# Side-chain requirements of a nanobody designed against a Phytoplasma tRNA methyltransferase

A phenylalanine projecting from a β-strand was the most distinctive residue of the site studied on the Phytoplasma tRNA methyltransferase. In the starting design, a nanobody of 126 residues, both loop and framework side chains gathered around its ring. All structures and binding outcomes described here were computed rather than measured.

Target sequence: MKRIPFIASLTKGYNTVLDIGTDHGLVLKKAFQKGYIQKAIASDLRSKPLLQSQKNLQNYPVTFYLSDGFAKIDQDFDLALICGLGTHTIIKILEQAPNKSKHFVLGAQSKQKYLKQWLSENHFTTLAEYYLFDKFFYSFLKITGIN

Starting nanobody sequence: EVQLVESGGGLVQPGGSLRLSCAASGFTFDGLYYIHWVRRAPGKGEELVARIDLKDGSTYYADSVKGRFTISADISKNTAYLQMNSLRVEDTAVYYCARFRAIRGPDFEVYILAHWGQGTLVTVSS

Here is the predicted structure of the unmutated complex.
Amino acid sequence: MKRIPFIASLTKGYNTVLDIGTDHGLVLKKAFQKGYIQKAIASDLRSKPLLQSQKNLQNYPVTFYLSDGFAKIDQDFDLALICGLGTHTIIKILEQAPNKSKHFVLGAQSKQKYLKQWLSENHFTTLAEYYLFDKFFYSFLKITGIN
Amino acid sequence: EVQLVESGGGLVQPGGSLRLSCAASGFTFDGLYYIHWVRRAPGKGEELVARIDLKDGSTYYADSVKGRFTISADISKNTAYLQMNSLRVEDTAVYYCARFRAIRGPDFEVYILAHWGQGTLVTVSS
């Protein structure tokens, strides 16, 4: 999948990266393998994918949380990845963000127009928009908010 | 202002043909950009159908259309085309023309600076 190395490339230049909904941890693994990041936080709502991510990331400095979005995460970060999720889930996660002035990379599975409208209405600025074609169209937004 | 205007959609029987056009204004077909045809079927996401690199004319086709569809560009007319042959019911969709600029990484190619047309409807039915 071309998405994994691309999302990993967006972590370059950040010290601590949080991957919300990390699944099997493959984005973070790629980022460590390429030397893009120094440490990471991996979270998932589901225990089975998170256990697989612990296995895949066992040789890297990663802290793991079984968490619904930001709910259980008590560690600071420079960039949050919120990818491979539905737009309504992404919105709920952003509403929980402890510091909206951080950088976020969003990869919504659907309803991208609604997501962009919501971001504008909620004082997020789009820093970059990326498109990737791999059988299907994928889009990613890099954003920052206020406070 | 960059604009892309699609035309040539309509109702066609299975096995028929259509040619879609994408007239561009506000930029030139000078090799900085890719032109994509993207389709959205009812209840489905956007699927890349075909793309052409305006620099060298190289093309890509989705497996679902390979051998049936041909993308081309006429630089002098600032227009891209999608020739659709042997049309099937599953080709029914709104077809969009889009302009992108590529960024090439070591393991990926990603596109930015998107401009989209308004779309043209293609309906394939008996």

Residues were numbered sequentially along each chain, without an antibody numbering scheme. The central phenylalanine, target F133, met binder H36, V38, L48, F100 and Y111. The binder's third complementarity-determining region (CDR3) spanned two surfaces of the target: the strand carrying Y130, Y131 and F133, and a helix carrying P5, F6 and S9. The framework extended the interface to target F136 and F137. Each candidate was made from the best design so far, termed the parent sequence, and compared with it.

## Candidate 1: D107Y/V110M

The binder bearing D107Y/V110M was predicted to fall far short of the parent sequence. Binder D107 had rested against target P5 and formed a salt bridge with K34, while V110 lay among target F6, Y130 and Y131. The candidate could not be placed reliably. Loss of the charge or crowding by methionine may have contributed, but the two were not separable.

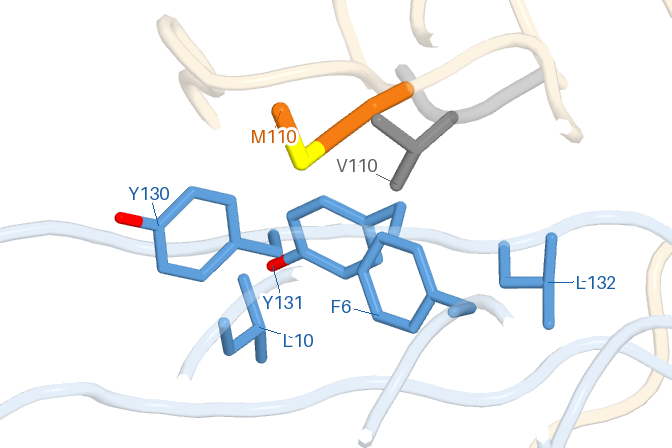
V110M is shown with the old side chain in gray, the new one in orange, and target F6, L10, Y130, Y131 and L132 in blue. These views use one predicted model apiece and draw its polar contacts as dashes; a bond that most other predictions lack is treated as absent in the text.

## Candidate 2: D107Y/I112M

D107Y/I112M rendered the modelled binder much less sticky toward the target. Tyrosine again replaced the acid facing target K34, and flexible methionine replaced the branched isoleucine lying against target Y130. No dependable complex emerged. The recurrence of D107Y cast suspicion on it, although it was never examined alone.

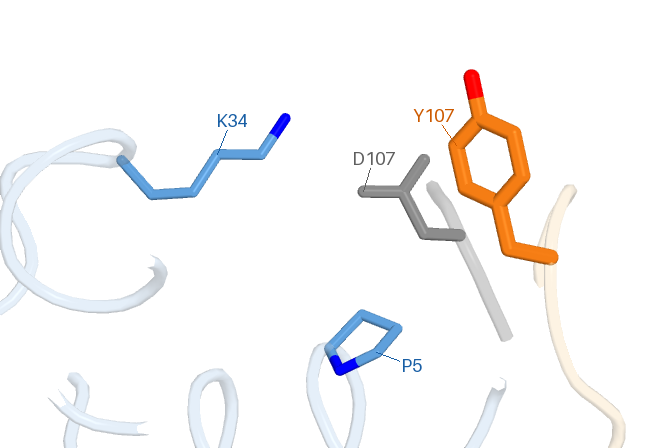
D107Y is shown beside target P5 and K34.

## Candidate 3: F100M/Y111F

The F100M/Y111F mutations greatly enhanced predicted affinity, and both entered the parent sequence. Binder M100 preserved the contacts with target Y131 and F133. F111 kept the backbone hydrogen bond to target Y131 and the contact with F133, but no longer packed against Y131.

Nearby, binder A114 left target Y131, while binder L113 settled against E129 and Y131 and formed a backbone hydrogen bond with E129. A more pliable side chain at 100, removal of the hydroxyl at 111, or both may have let CDR3 pair further along the target strand.

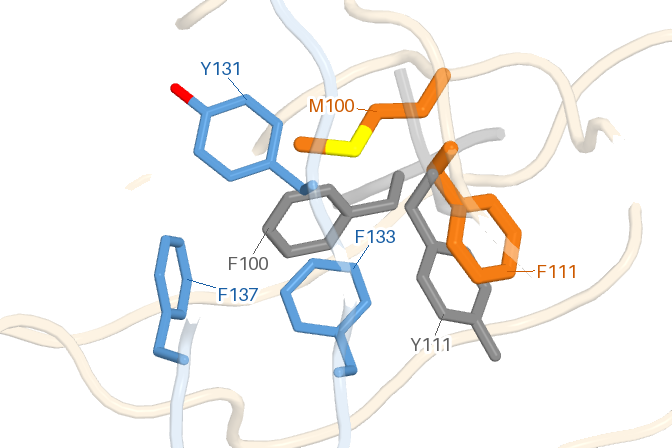
F100M and Y111F are shown with target Y131, F133 and F137.

## Candidate 4: M100N/I103V

M100N/I103V was a large loss for computed binding. In the parent sequence, M100 touched target Y131 and F133, and I103 touched target Y130. The candidate's placement was uncertain, but both mutations shortened side chains facing aromatic rings, and asparagine added polarity, so poorer hydrophobic coverage was a plausible cause.

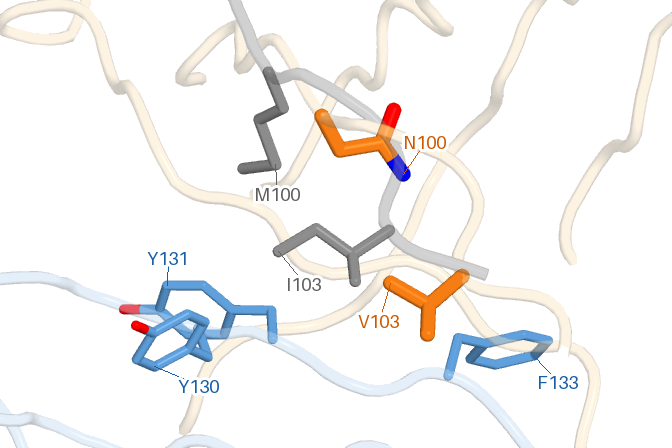
M100N and I103V are shown with target Y130, Y131 and F133.

## Candidate 5: R51W/M100K

The binder bearing R51W/M100K substantially underperformed the parent sequence in the predictions, which gave it no trustworthy bound orientation. Binder R51, in CDR2, had only grazed target F133. Lysine at 100 would have brought a charge against target Y131 and F133, where shedding its water could be costly, although the bulk of W51 might also have interfered.

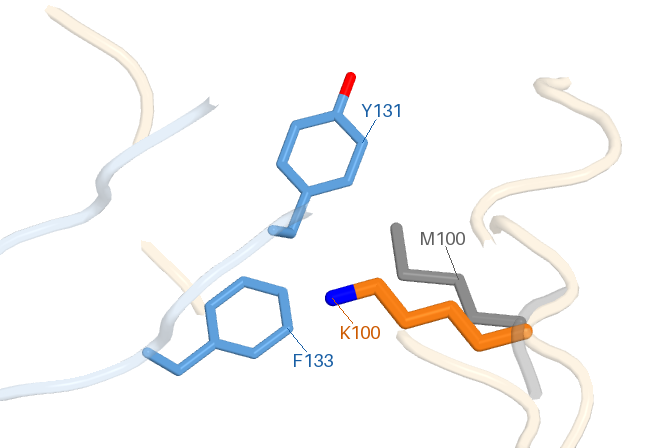
M100K is shown near target Y131 and F133, with the variant laid onto the parent's pose.

## Candidate 6: F111E

F111E was predicted to make the binder far less sticky. Binder F111 had combined a backbone hydrogen bond to target Y131 with packing against F133. Glutamate offered the same backbone groups, yet no reliable complex was obtained, suggesting that a carboxylate was a poor replacement for the ring on this aromatic surface.

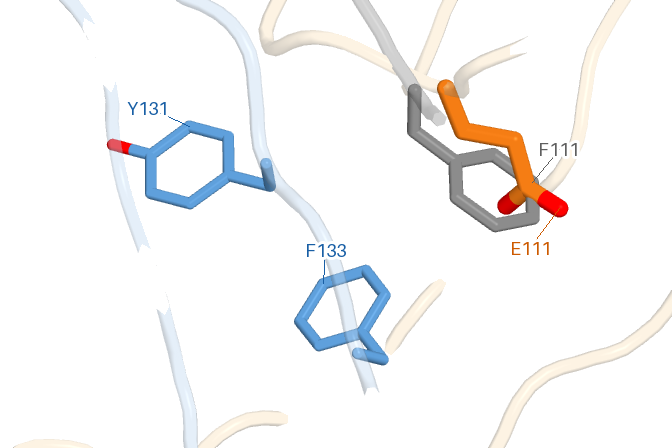
F111E is superimposed on the parent's pose beside target Y131 and F133.

## Candidate 7: F108V/E109A

The F108V/E109A mutations sharply reduced predicted affinity. Binder F108 had covered P5, F6 and S9 on the target helix, whereas V108 made no persistent contact. Binder D107 also lost target P5, and V110 lost target Y130. A109, replacing a glutamate that skimmed target L132, gained a backbone hydrogen bond with F133, which apparently could not offset the reduced packing.

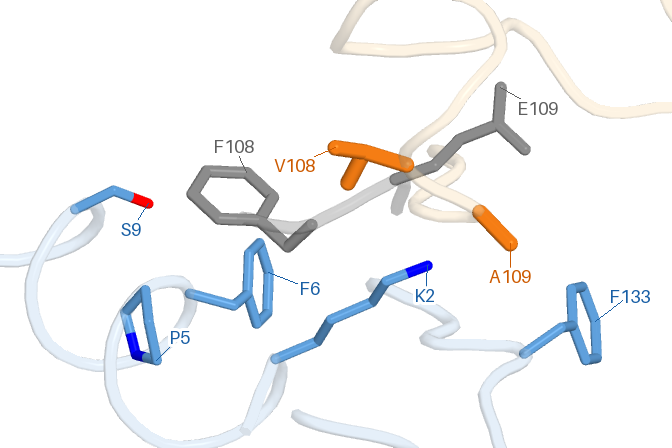
F108V and E109A are shown with target K2, P5, F6, S9 and F133.

## Candidate 8: F108W/V110F

F108W/V110F was a heavy loss for modelled binding. Binder W108 still reached target P5 and S9 but no longer F6, and binder D107 separated from P5. F110 met the same target residues as the parent's valine, namely F6, Y130 and L132. Enlarging two side chains that shared F6 may have kept the loop from seating properly.

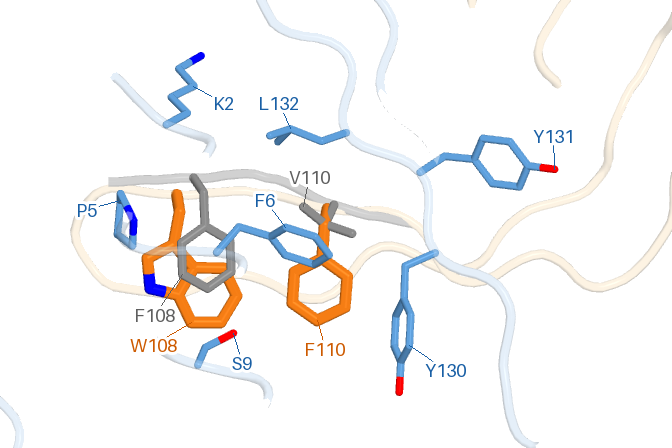
F108W and V110F are shown among target residues including P5, F6, S9, Y130 and L132.

## Candidate 9: I103L/V110L

The binder bearing I103L/V110L was computed to perform far below the parent sequence. Both original side chains had touched target Y130, and V110 also met target F6 and L132. Leucine preserved hydrophobicity but moved the branch point outward and added volume at 110. Shape may therefore have mattered, though the bound structure was too uncertain to show how.

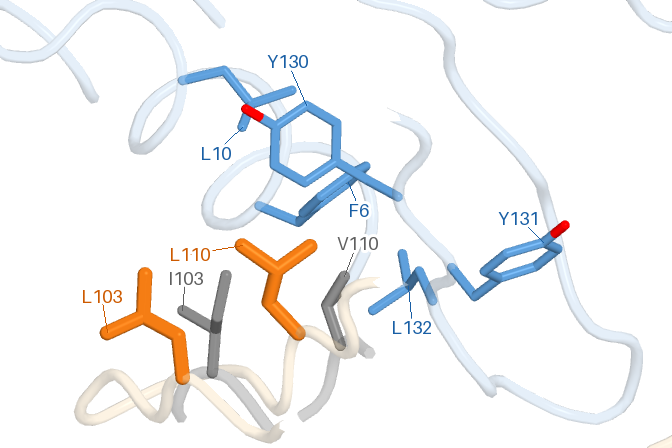
I103L and V110L are shown with target F6, L10, Y130, Y131 and L132.

## Candidate 10: E109V

E109V rendered the modelled binder stickier toward the target and was carried forward. Valine, like the glutamate before it, only brushed target L132, so direct packing did not explain the gain. Binder D107 did recover the salt bridge with target K34 seen in the starting design. Removing a nearby negative charge, or restricting the backbone with a β-branched residue, may have favored a better loop conformation.

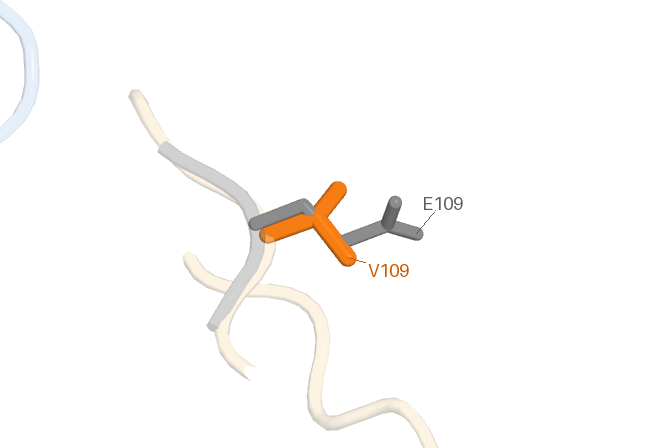
E109V is shown with no target residue close enough to be drawn.

## Candidate 11: F108V/I112N

The F108V/I112N mutations greatly lowered expected affinity. They removed the binder's ring from target P5, F6 and S9 and put a polar amide in place of the isoleucine against target Y130. The candidate could not be positioned with confidence, perhaps because its hydrophobic contacts with helix and strand were weakened together.

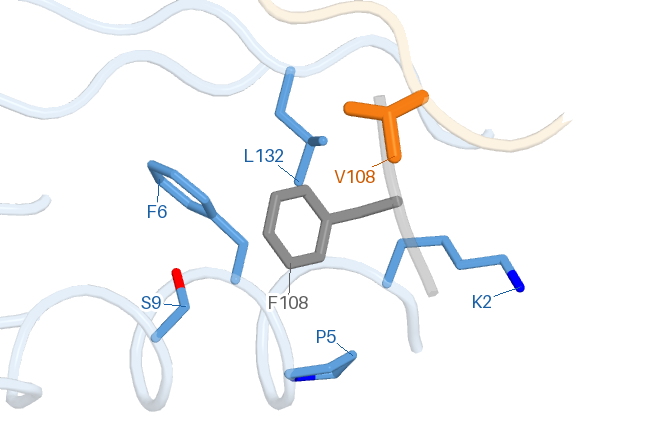
F108V is laid onto the parent's pose near target K2, P5, F6, S9 and L132.

## Candidate 12: R104Y/V110A

R104Y/V110A was a gain for predicted binding, and both mutations joined the parent sequence. Neither arginine nor tyrosine at binder position 104 touched the target consistently. A110 kept target F6 but gave up Y130, which binder I103 now contacted, and the salt bridge from binder D107 to target K34 disappeared.

The small alanine may have given the loop room to settle, in keeping with the poor results of candidates carrying methionine, phenylalanine or leucine there. An indirect contribution from Y104 could not be excluded.

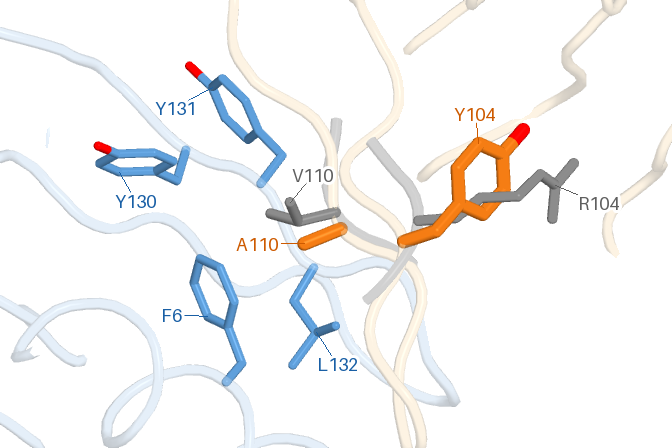
R104Y and V110A are shown with target F6, Y130, Y131 and L132.

## Candidate 13: F108M

The binder bearing F108M was predicted to trail the parent sequence by a wide margin. Methionine retained target F6 but exchanged P5 and S9 for K2 and L132, and binder D107 lost P5 as well. Hydrophobicity alone thus seemed insufficient, with a flexible chain unable to cover the helix as the flat ring had.

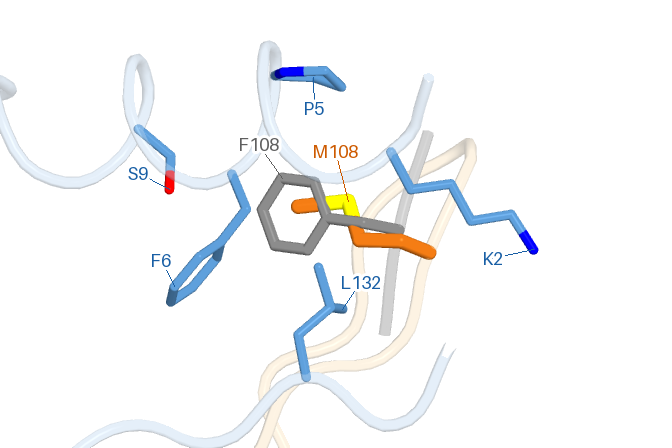
F108M is shown with target K2, P5, F6, S9 and L132.

## Candidate 14: F111L

F111L left the binder much less sticky in the computed comparison. Leucine kept the backbone hydrogen bond with target Y131 but packed against that residue instead of F133. Binder M100 also lost F133, and new contacts from binder L48 to target F137 and binder F108 to target K2 did not compensate. Together with F111E, this suggested that position 111 needed an aromatic ring to engage F133.

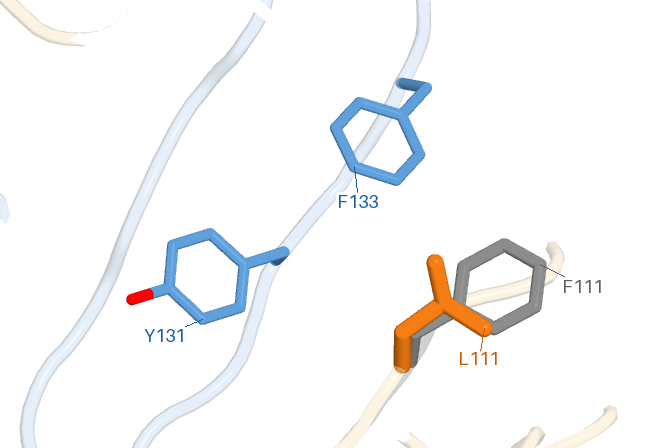
F111L is shown beside target Y131 and F133.

## Candidate 15: D107Q

The D107Q mutation was essentially neutral for predicted affinity and was not retained. Glutamine maintained the contact with target P5 and added a hydrogen bond to target K30. A negative charge therefore appeared dispensable here, possibly because polar contacts with surface lysines compete with water and yield little net benefit.

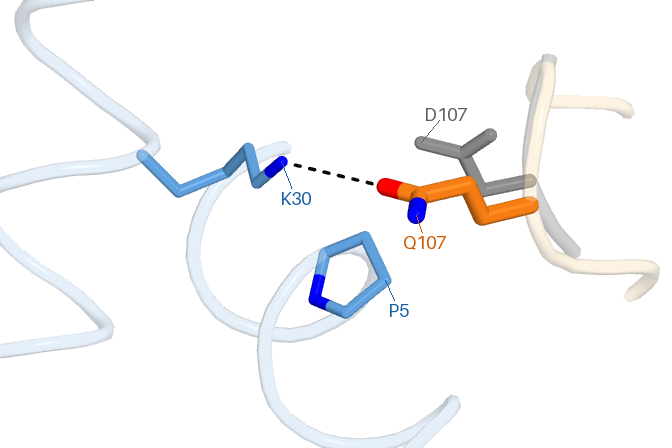
D107Q is shown beside target P5 and K30.

## Candidate 16: R51S/F108E

R51S/F108E was a major loss for computed binding. S51 lacked the arginine's marginal contact with target F133, and E108 touched target K2 in place of P5, F6 and S9. Binder V38, D107 and L113 also lost their packing against target F137, P5 and E129, respectively. Exchanging the ring for a charge was the likelier cause, although R51S was not tested separately.

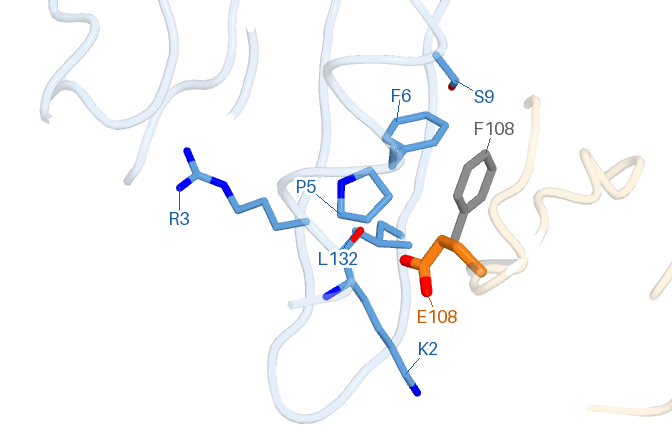
F108E is shown with target K2, R3, P5, F6, S9 and L132.

## Candidate 17: F108V

The binder bearing F108V alone was predicted to underperform the parent sequence. Valine reached target K2 and F6 but left P5 and S9, while binder D107 gained a salt bridge with target K30. Valine was probably too short to span the helix face. The loss was clear but smaller than that of F108M, a difference the contacts did not firmly explain.

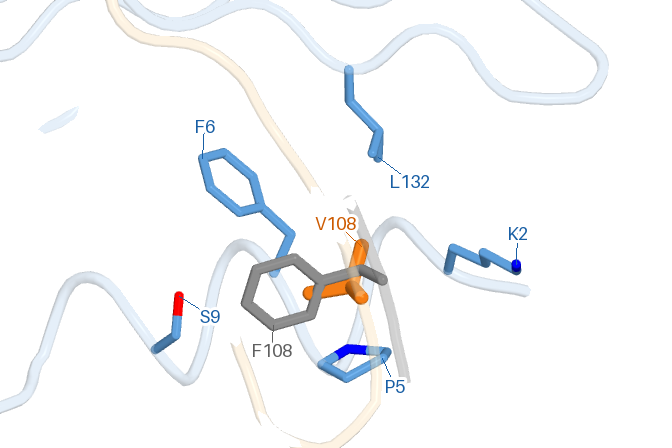
F108V is shown with target K2, P5, F6, S9 and L132.

## The final design: F100M/R104Y/E109V/V110A/Y111F

Candidate 12 ranked highest overall, combining its own mutations with those of candidates 3 and 10. Its predicted binding was far better than that of the starting design, and its interface was modelled with confidence.

Final nanobody sequence: EVQLVESGGGLVQPGGSLRLSCAASGFTFDGLYYIHWVRRAPGKGEELVARIDLKDGSTYYADSVKGRFTISADISKNTAYLQMNSLRVEDTAVYYCARMRAIYGPDFVAFILAHWGQGTLVTVSS

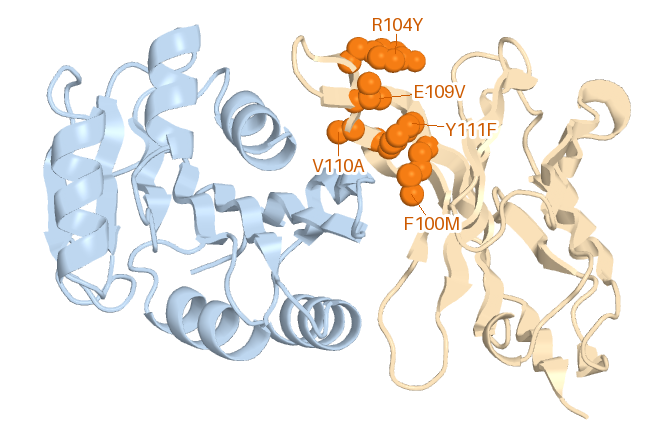
The whole final complex is shown with the target in pale blue, the binder in pale orange, and side chains that differ from the start as orange spheres.

## What the target asked of a binder

The predictions favored a largely hydrophobic CDR3 anchored by two phenylalanines: binder F108 across target P5, F6 and S9, and binder F111 against target F133. These preferences were the best supported, since single mutations to even nonpolar aliphatic residues lowered predicted binding at both positions.

Along the strand, the preferred design paired the backbones of binder F111 and L113 with target Y131 and E129. It placed methionine at 100 against target Y131 and F133, and isoleucines at 103 and 112 against target Y130. A small residue at 110 appeared to suit the space beside target F6, although positions 100, 103, 110 and 112 were only ever changed in double mutants. Binder H36 and L48 on target F133, V38 and E46 on target F137, and W116 on target Y131 completed the interface but were not varied.

At the margin, the predictions preferred valine to glutamate at binder position 109 and accepted aspartate or glutamine at 107, with no evident need for a salt bridge. They disfavored candidates with charged or amide side chains at 100, 108, 111 or 112, those with added bulk at 107, 108 or 110, and every candidate that gave up either anchoring ring.